# Reading a nanobody interface on a Pseudonocardia ACT domain protein

The surface this nanobody covers mixes grease and charge. On the target, an ACT domain-containing protein from Pseudonocardia, loops and strands present a patch of valine, alanine, leucine and isoleucine, with aspartates and arginines close by. Nothing here has been assayed: all structures and effects on binding are a model's predictions.

Target sequence: MSAMSTPSSVDAPADSAVDSAVEGAPSPAACDAHPFSLLVADGGDGLAKVLVTLRSRRYQLRELRADLSGDIGRVEGSVEPDGRDPELLLEQLRRVVAVVRAEHG

Starting nanobody: EVQLVESGGGLVQPGGSLTLSCAASGFTSSIYFTAWYRQAPGKKRELVAGIPDDGRTLFMDSVKGRFTISRDNAKNSVYLQMNSLRAEDTAVYYCATFLDYGSDYEQVWGQGTLVTVSS

Predicted complex (target, then binder):
């Protein structure tokens, strides 16, 4: 039941191991949290499906705020950077049946 | 304003098929998501399927592979094709649309159409 392919392997030359005593710097794209903004149908059940998706795709949630008082739920949040393309997060959330709209926050 | 009319409900035997229709009228250019919900007696309403205006089709797990959803923009209509129907699919089915007016969002519901799956 995998909806994602694994990342491609990268070939690292042996000479690039010179700085192994110091952890490599994170990529520039991984420094900030990745925000998202959602319109969510189905109230609390819809939000639960969002949370299940974030967990099953192994995102680490940093912040989440939800207002479920209206006919449509409004959810704002962010995940810790993990090297994946931020657009991938939105694509995965858009596959959730309750996610009416997903955008970067 | 947008109004929704559902049709196509009825009595069908297990294993049978039905097509539900949701026709939208009024100012429909603001619609960005249409969905089908259902509510069985004594149960809470649940989201069954959705069709955003970006070409996706979305389904709850229990209906995947049995139900399909499609849109005919010329008729301002969305269709739910239900195949391999089971007794647990018995419910009132509601169409709902989500409208984006820029600074405000609105949800509009139809009145529902009854589907009964029984021997």
């Amino acid at each position: 039941m995998s909806a994602m392919s694994t990342p491609s392997s990268v070939d690292a030359p042996a000479d690039s191991a010179v700085d192994s005593a110091v952890e490599g710097a994170p990529s520039p794209a991984a420094c900030d949290a990745h925000p998202f903004s959602l319109l969510v149908a189905d109230g609390g059940d819809g939000l639960a499906k969002v949370l299940v998706t974030l967990r099953s795709r192994r995102y680490q949630l940093r912040e989440l705020r939800a207002d479920l008082s209206g006919d449509i739920g409004r959810v704002e949040g962010s995940v810790e950077p993990d090297g994946r393309d931020p657009e991938l997060l939105l694509e995965q959330l858009r596959r959730v049946v309750a996610v009416v709209r997903a955008e970067h926050g | 304003e947008v109004q929704l009319v559902e049709s196509g409900g009825g009595l069908v035997q297990p294993g049978g098929s039905l097509t539900l229709s949701c026709a939208a009228s009024g100012f429909t250019s603001s619609i960005y998501f249409t969905a089908w919900y259902r509510q069985a007696p004594g149960k809470k309403r649940e989201l069954v399927a959705g069709i955003p205006d970006d070409g996706r089709t979305l389904f709850m797990d229990s209906v995947k592979g049995r139900f399909t959803i499609s849109r005919d923009n010329a008729k301002n209509s969305v269709y739910l094709q239900m195949n391999s129907l089971r007794a647990e699919d018995t419910a009132v089915y509601y169409c709902a649309t989500f409208l984006d007016y820029g600074s405000d969002y609105e949800q509009v519901w139809g009145q529902g159409t009854l589907v009964t799956v029984s021997s």

Residues are numbered sequentially along each chain, without an antibody numbering scheme. Each variant makes one change to the incumbent, the best nanobody so far.

## Arg56Tyr

Arg56, in the nanobody's CDR2 loop, rests against Arg94 in a target helix. Can tyrosine take its place?

Prediction: Binding is weaker, and the starting design stays. The variant has no reliable pose, so any need for arginine's reach or charge is an inference.

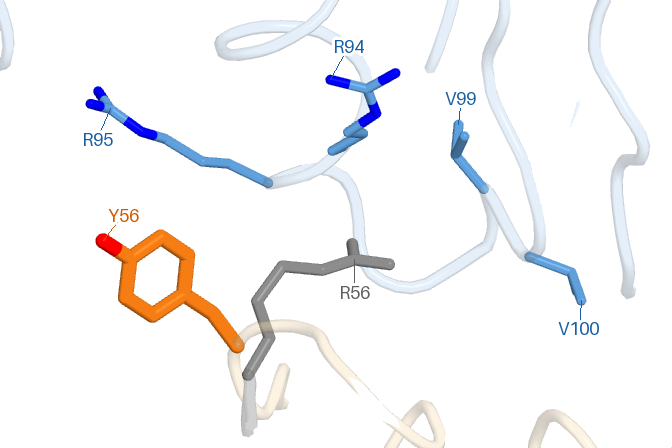
Arg56Tyr overlaid on the incumbent's pose, with the old side chain gray, the new one orange, and target Arg94, Arg95, Val99 and Val100 blue. Dashes in these pictures mark polar contacts in a single prediction; some don't hold up in repeat predictions, and the text doesn't count them.

## Leu58Trp

Leu58 in CDR2 lies against target Arg95 and Val97. What does a larger hydrophobic group do here?

Prediction: Tryptophan weakens binding and is dropped. The model cannot place this variant with confidence; perhaps the double ring is too bulky.

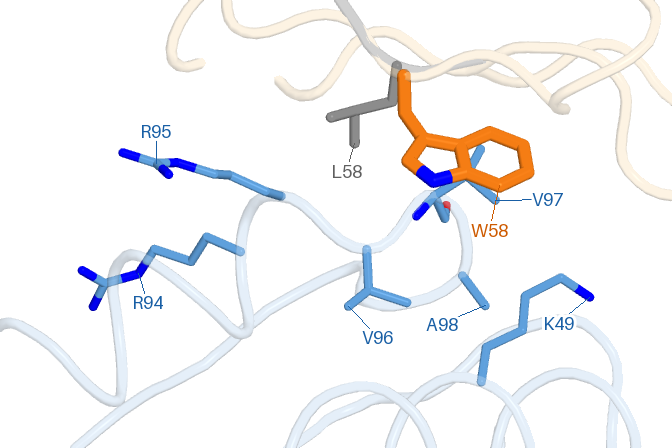
Leu58Trp overlaid on the incumbent's pose, near target Lys49 and Arg94 through Ala98.

## Tyr32Thr

Tyr32 in CDR1 contacts target strand residues Val100 and Arg101. How does threonine, with a hydroxyl but no ring, compare?

Prediction: It gives weaker binding and an uncertain pose, so tyrosine stays. Threonine may be too short to reach the strand.

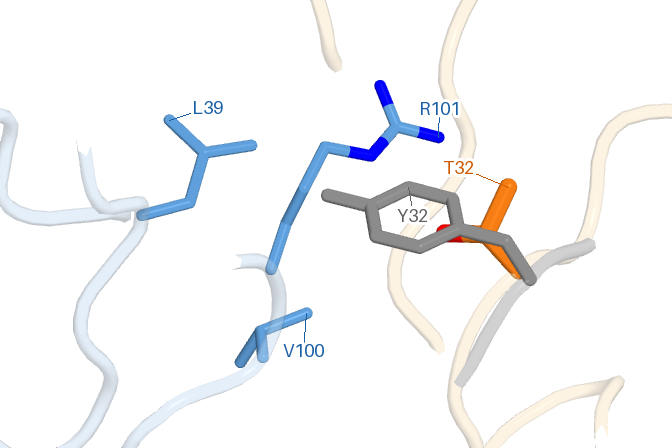
Tyr32Thr overlaid on the incumbent's pose, beside target Leu39, Val100 and Arg101.

## Gly50Ala

Gly50 in CDR2 only grazes target Val97. What happens when alanine adds a methyl group?

Prediction: Binding weakens, and glycine is kept. No dependable pose shows why, though there may be little room for a side chain.

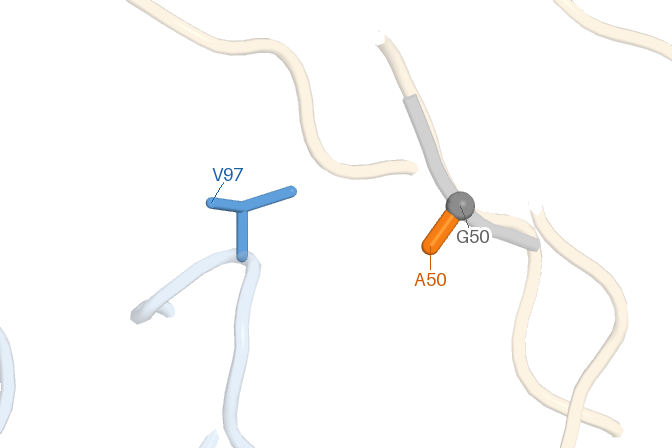
Gly50Ala overlaid on the incumbent's pose, beside target Val97.

## Phe98Lys

Phe98 in CDR3 sits against target Ala41, Ile72 and Val100. How does a flexible, charged lysine fare among them?

Prediction: The incumbent holds, as this variant binds more weakly and has no settled pose. Burying a charge among nonpolar groups is probably costly.

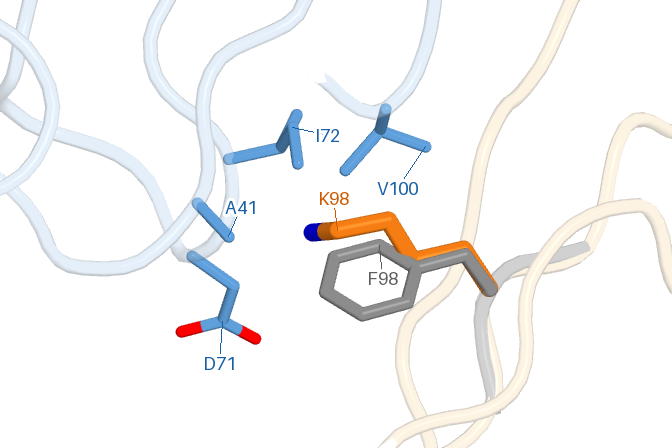
Phe98Lys overlaid on the incumbent's pose, with target Ala41, Asp71, Ile72 and Val100.

## Arg56Lys

Lysine preserves the positive charge of Arg56, the CDR2 neighbor of target Arg94. Are the two interchangeable?

Prediction: Binding is weaker with lysine and the pose is unclear, so arginine remains. Charge alone seems insufficient, hinting at a role for arginine's flat guanidinium tip.

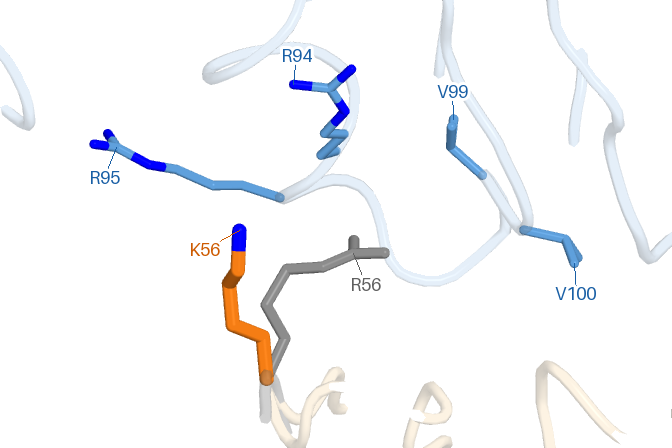
Arg56Lys overlaid on the incumbent's pose, with target Arg94, Arg95, Val99 and Val100.

## Phe59Trp

Phe59 in CDR2 makes only glancing contact with target Val97. What comes of enlarging its ring to tryptophan?

Prediction: Weaker binding leaves the incumbent in place. Without a trustworthy pose, contacts cannot explain the loss.

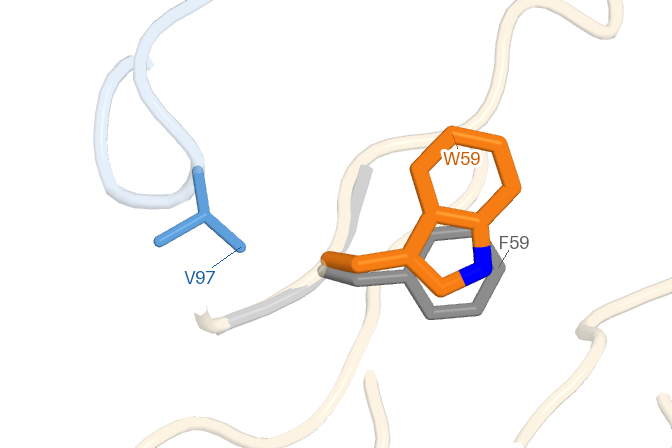
Phe59Trp overlaid on the incumbent's pose, beside target Val97.

## Arg56Asp

The nanobody's Arg56 touches target Arg94, although both are positive. What if aspartate reverses the charge on CDR2?

Prediction: The variant binds more weakly, lacks a clear pose and is set aside. With tyrosine and lysine also behind, arginine's length and hydrogen-bond donors may matter more than charge pairing.

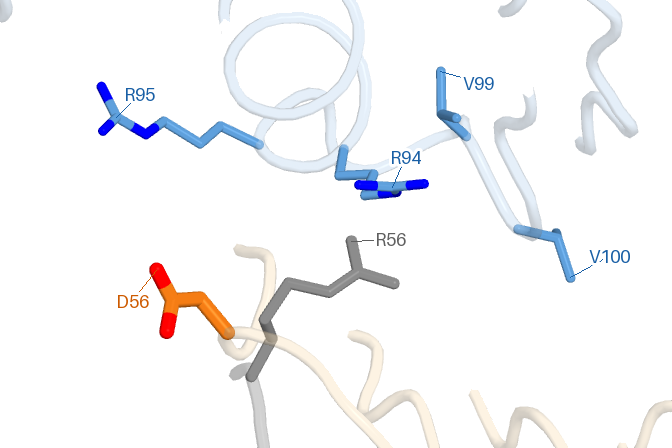
Arg56Asp overlaid on the incumbent's pose, with target Arg94, Arg95, Val99 and Val100.

## Gln107Lys

Gln107 in CDR3 leans on Asp71 in a target loop. How does lysine compare with this neutral amide?

Prediction: Binding is stronger, and this variant becomes the incumbent. Lys107 keeps the contact and adds a backbone hydrogen bond to Asp71. A positive charge plausibly suits this acidic neighbor, although no salt bridge appears.

Elsewhere, nanobody Arg56 gains hydrogen bonds to the backbone of target Val99 and Val100, and framework Leu47 meets target Asp42. Nanobody Phe98 loses contact with target Val100, and nanobody Tyr105 loses its hydrogen bond to target Arg101. The benefit may therefore involve the wider interface.

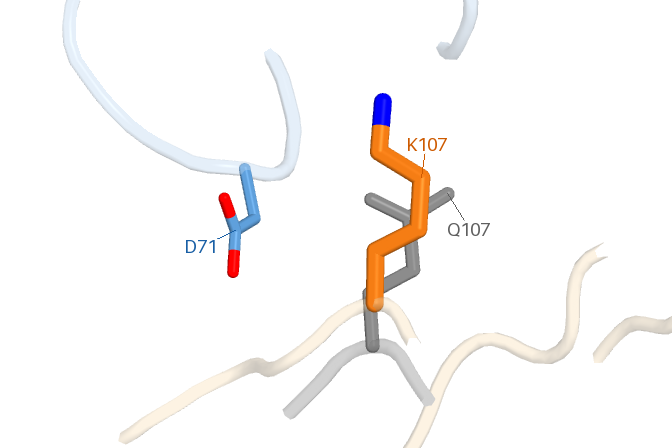
Gln107Lys beside target Asp71.

## Tyr32Phe

Phenylalanine removes just the hydroxyl from Tyr32, which lies against target Val100 and Arg101. Does CDR1 need that group?

Prediction: Without it, binding is weaker, so tyrosine stays. Phe32 keeps both contacts and adds target Leu39, but the pose shifts. Nanobody Phe33 reaches target Ile72, while nanobody Asp104 and Lys107 form salt bridges with target Arg74 and Asp71, respectively. Framework losses may outweigh these gains: Lys44 gives up its salt bridge to target Asp45, and Leu47 leaves target Val97 and Ala98.

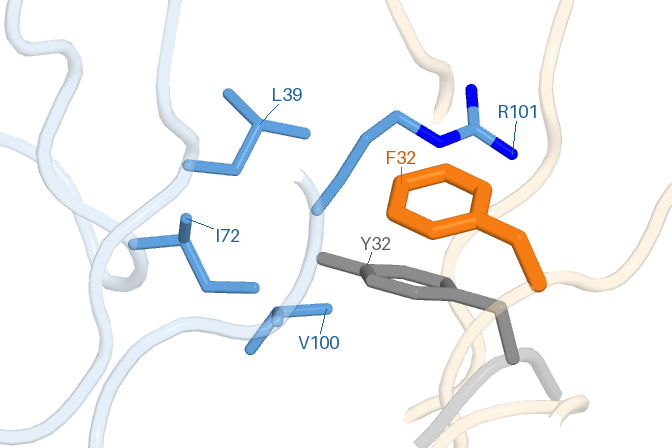
Tyr32Phe with target Leu39, Ile72, Val100 and Arg101.

## Lys107Asn

Lys107 in CDR3 touches target Asp71 and makes a backbone hydrogen bond to it. Can a short, neutral asparagine serve?

Prediction: Binding is much weaker, with no convincing pose, and lysine is retained. Asparagine probably lacks both the reach and the charge that suit Asp71.

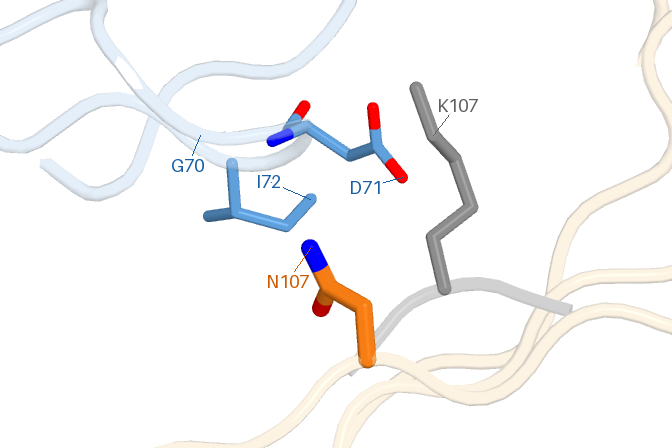
Lys107Asn with target Gly70, Asp71 and Ile72.

## Tyr32His

Histidine offers CDR1 a smaller polar ring where Tyr32 meets target Val100 and Arg101. How does it fit?

Prediction: Histidine weakens binding and is not kept. It only brushes Val100, and nanobody Arg56 loses its hydrogen bond to the backbone of target Val99. Taken with threonine and phenylalanine, this suggests that tyrosine's full ring and hydroxyl both count.

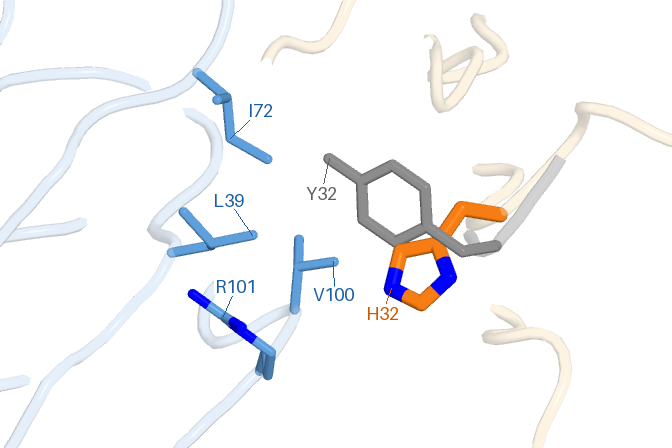
Tyr32His with target Leu39, Ile72, Val100 and Arg101.

## Tyr105Phe

Tyr105 in CDR3 covers target Leu39, Ile72 and Arg74. What does removing its hydroxyl do?

Prediction: Binding is essentially unchanged, and the incumbent keeps tyrosine. Phe105 touches the same residues, so the ring likely does the work.

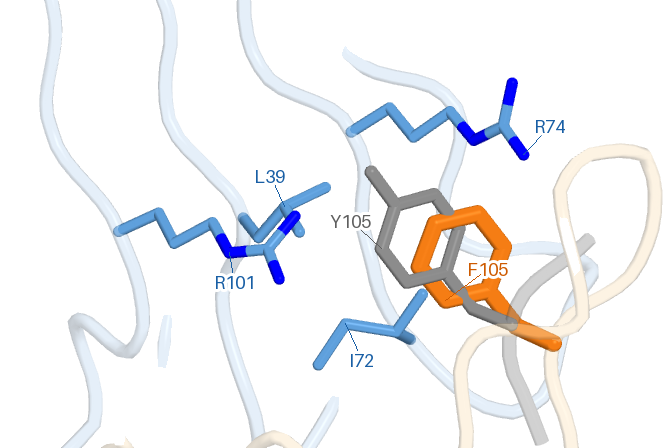
Tyr105Phe with target Leu39, Ile72, Arg74 and Arg101.

## Phe33Val

Phe33 in CDR1 presses against target Val100. Will valine, also hydrophobic but smaller, suit the spot?

Prediction: Binding becomes far weaker, so phenylalanine stays. No reliable pose emerges, but losing the ring may leave a gap over the nonpolar patch.

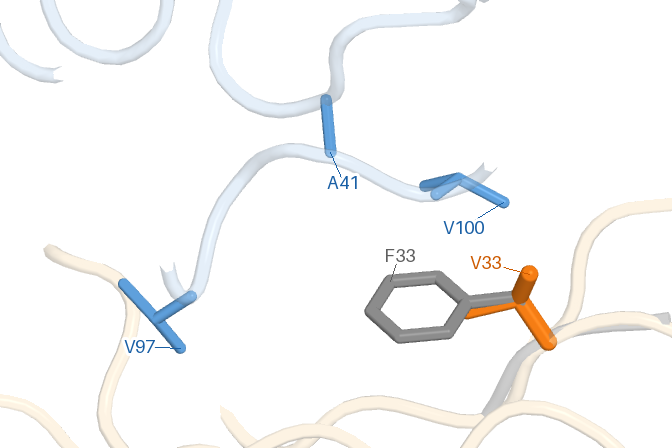
Phe33Val overlaid on the incumbent's pose, with target Ala41, Val97 and Val100.

## Glu106Tyr

Glu106 in CDR3 has only marginal contact with target Asp71. What follows from exchanging its acid for tyrosine?

Prediction: Stronger binding makes this the incumbent, carrying both Tyr106 and Lys107. Tyrosine also just skims Asp71, while target Arg101 loses its contact with nanobody Tyr32 and its salt bridge with nanobody Asp100. These contacts do not explain the gain, though removing a negative charge near Asp71 may help.

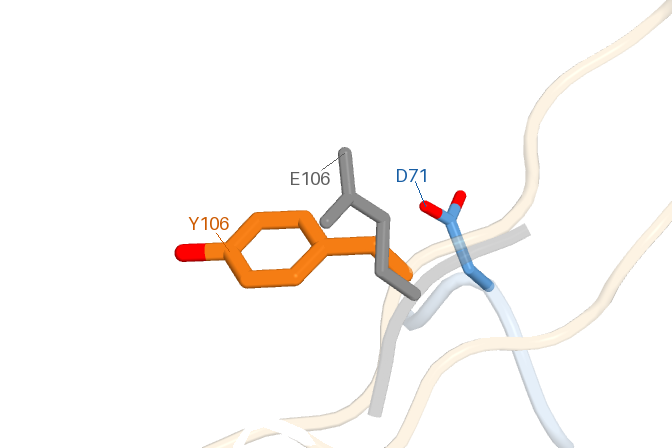
Glu106Tyr beside target Asp71.

## Phe98Tyr

Phe98 in CDR3 now rests on target Ala41 and Ile72. What is the effect of adding a hydroxyl?

Prediction: Binding is much stronger, and Tyr98 joins the incumbent. It touches the same residues, leaving the large gain unexplained by contacts. Unlike lysine, tyrosine preserves the aromatic ring, and its hydroxyl might suit the patch's polar edge.

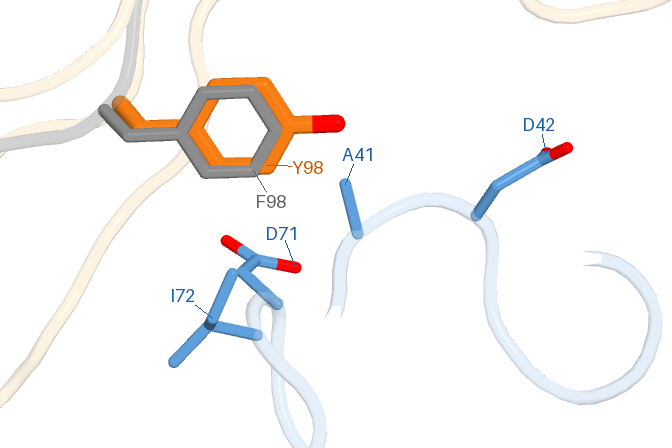
Phe98Tyr with target Ala41, Asp42, Asp71 and Ile72.

## Arg56Ile

Arg56 in CDR2 now lies along target Arg94 and hydrogen-bonds to the target backbone at Arg94, Val99 and Val100. How does nonpolar isoleucine compare?

Prediction: Far weaker binding keeps arginine in place. The nanobody adopts a different pose, with Ile56 against target Leu61, Arg62 and Glu63. Isoleucine's side chain cannot donate hydrogen bonds, so the change probably removes an anchor.

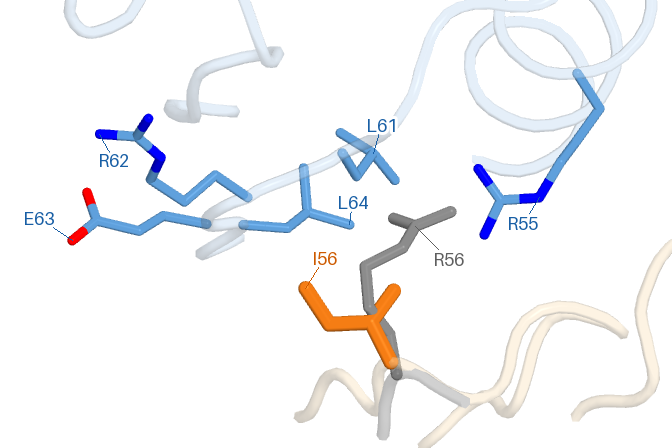
Arg56Ile with the incumbent overlaid on the variant's pose, near target Arg55 and Leu61 through Leu64.

## Lys107Glu

Lys107 in CDR3 meets target Asp71 through packing and a backbone hydrogen bond. What does glutamate's opposite charge do?

Prediction: It makes binding much weaker and the pose uncertain, so the incumbent stands. Repulsion from Asp71 is a likely cause, consistent with lysine also outranking glutamine and asparagine.

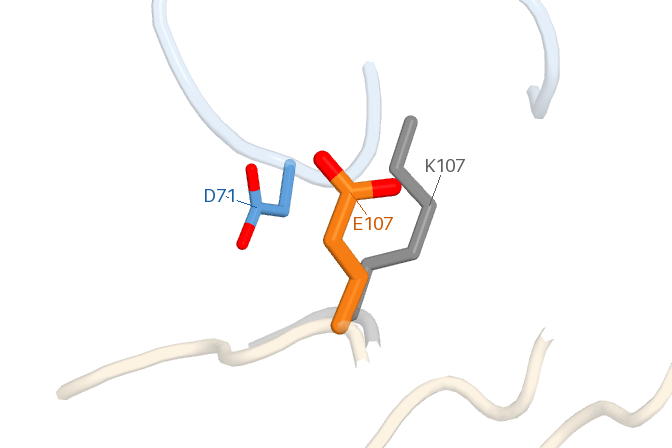
Lys107Glu overlaid on the incumbent's pose, beside target Asp71.

## Phe98Tyr, Glu106Tyr and Gln107Lys together

The best design carries these three CDR3 changes. Its predicted binding is much stronger than the starting nanobody's, and its interface is modelled with confidence.

Final nanobody: EVQLVESGGGLVQPGGSLTLSCAASGFTSSIYFTAWYRQAPGKKRELVAGIPDDGRTLFMDSVKGRFTISRDNAKNSVYLQMNSLRAEDTAVYYCATYLDYGSDYYKVWGQGTLVTVSS

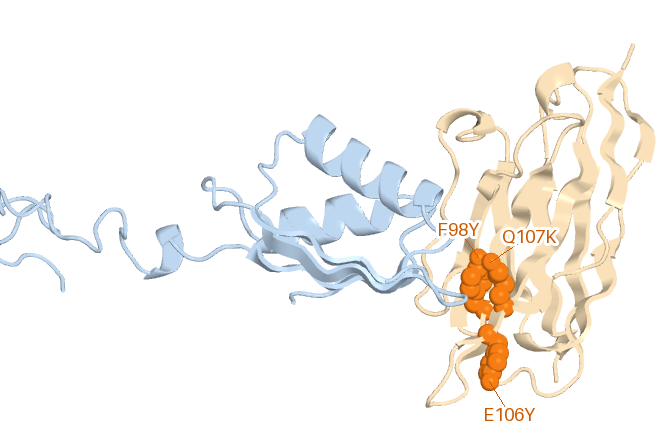
The final complex, with the target pale blue, the nanobody pale orange, and the side chains from Phe98Tyr, Glu106Tyr and Gln107Lys as orange spheres.

## What this target wants from a binder

The predictions favor aromatic rings over the nonpolar patch. Nanobody Tyr32 and Phe33 cover target Val100, and nanobody Tyr98 covers target Ala41 and Ile72. Tyrosine is preferred at positions 32 and 98, while either tyrosine or phenylalanine serves at 105, against target Leu39, Ile72 and Arg74.

They also favor arginine at nanobody position 56, hydrogen-bonding to the target backbone, and lysine at 107 beside target Asp71, with tyrosine preferred to glutamate at 106. Nanobody Leu58 suits target Arg95 and Val97. The framework adds modelled contacts through residues that no variant changes: Tyr37 with target Asp42, Lys44 with target Asp45, and Leu47 with target Asp42, Val97 and Ala98.

On the nanobody, the predictions argue against replacing Arg56, shrinking the rings at 32 or 33, putting lysine at 98, adding bulk at 50, 58 or 59, and placing a short amide or an acid at 107.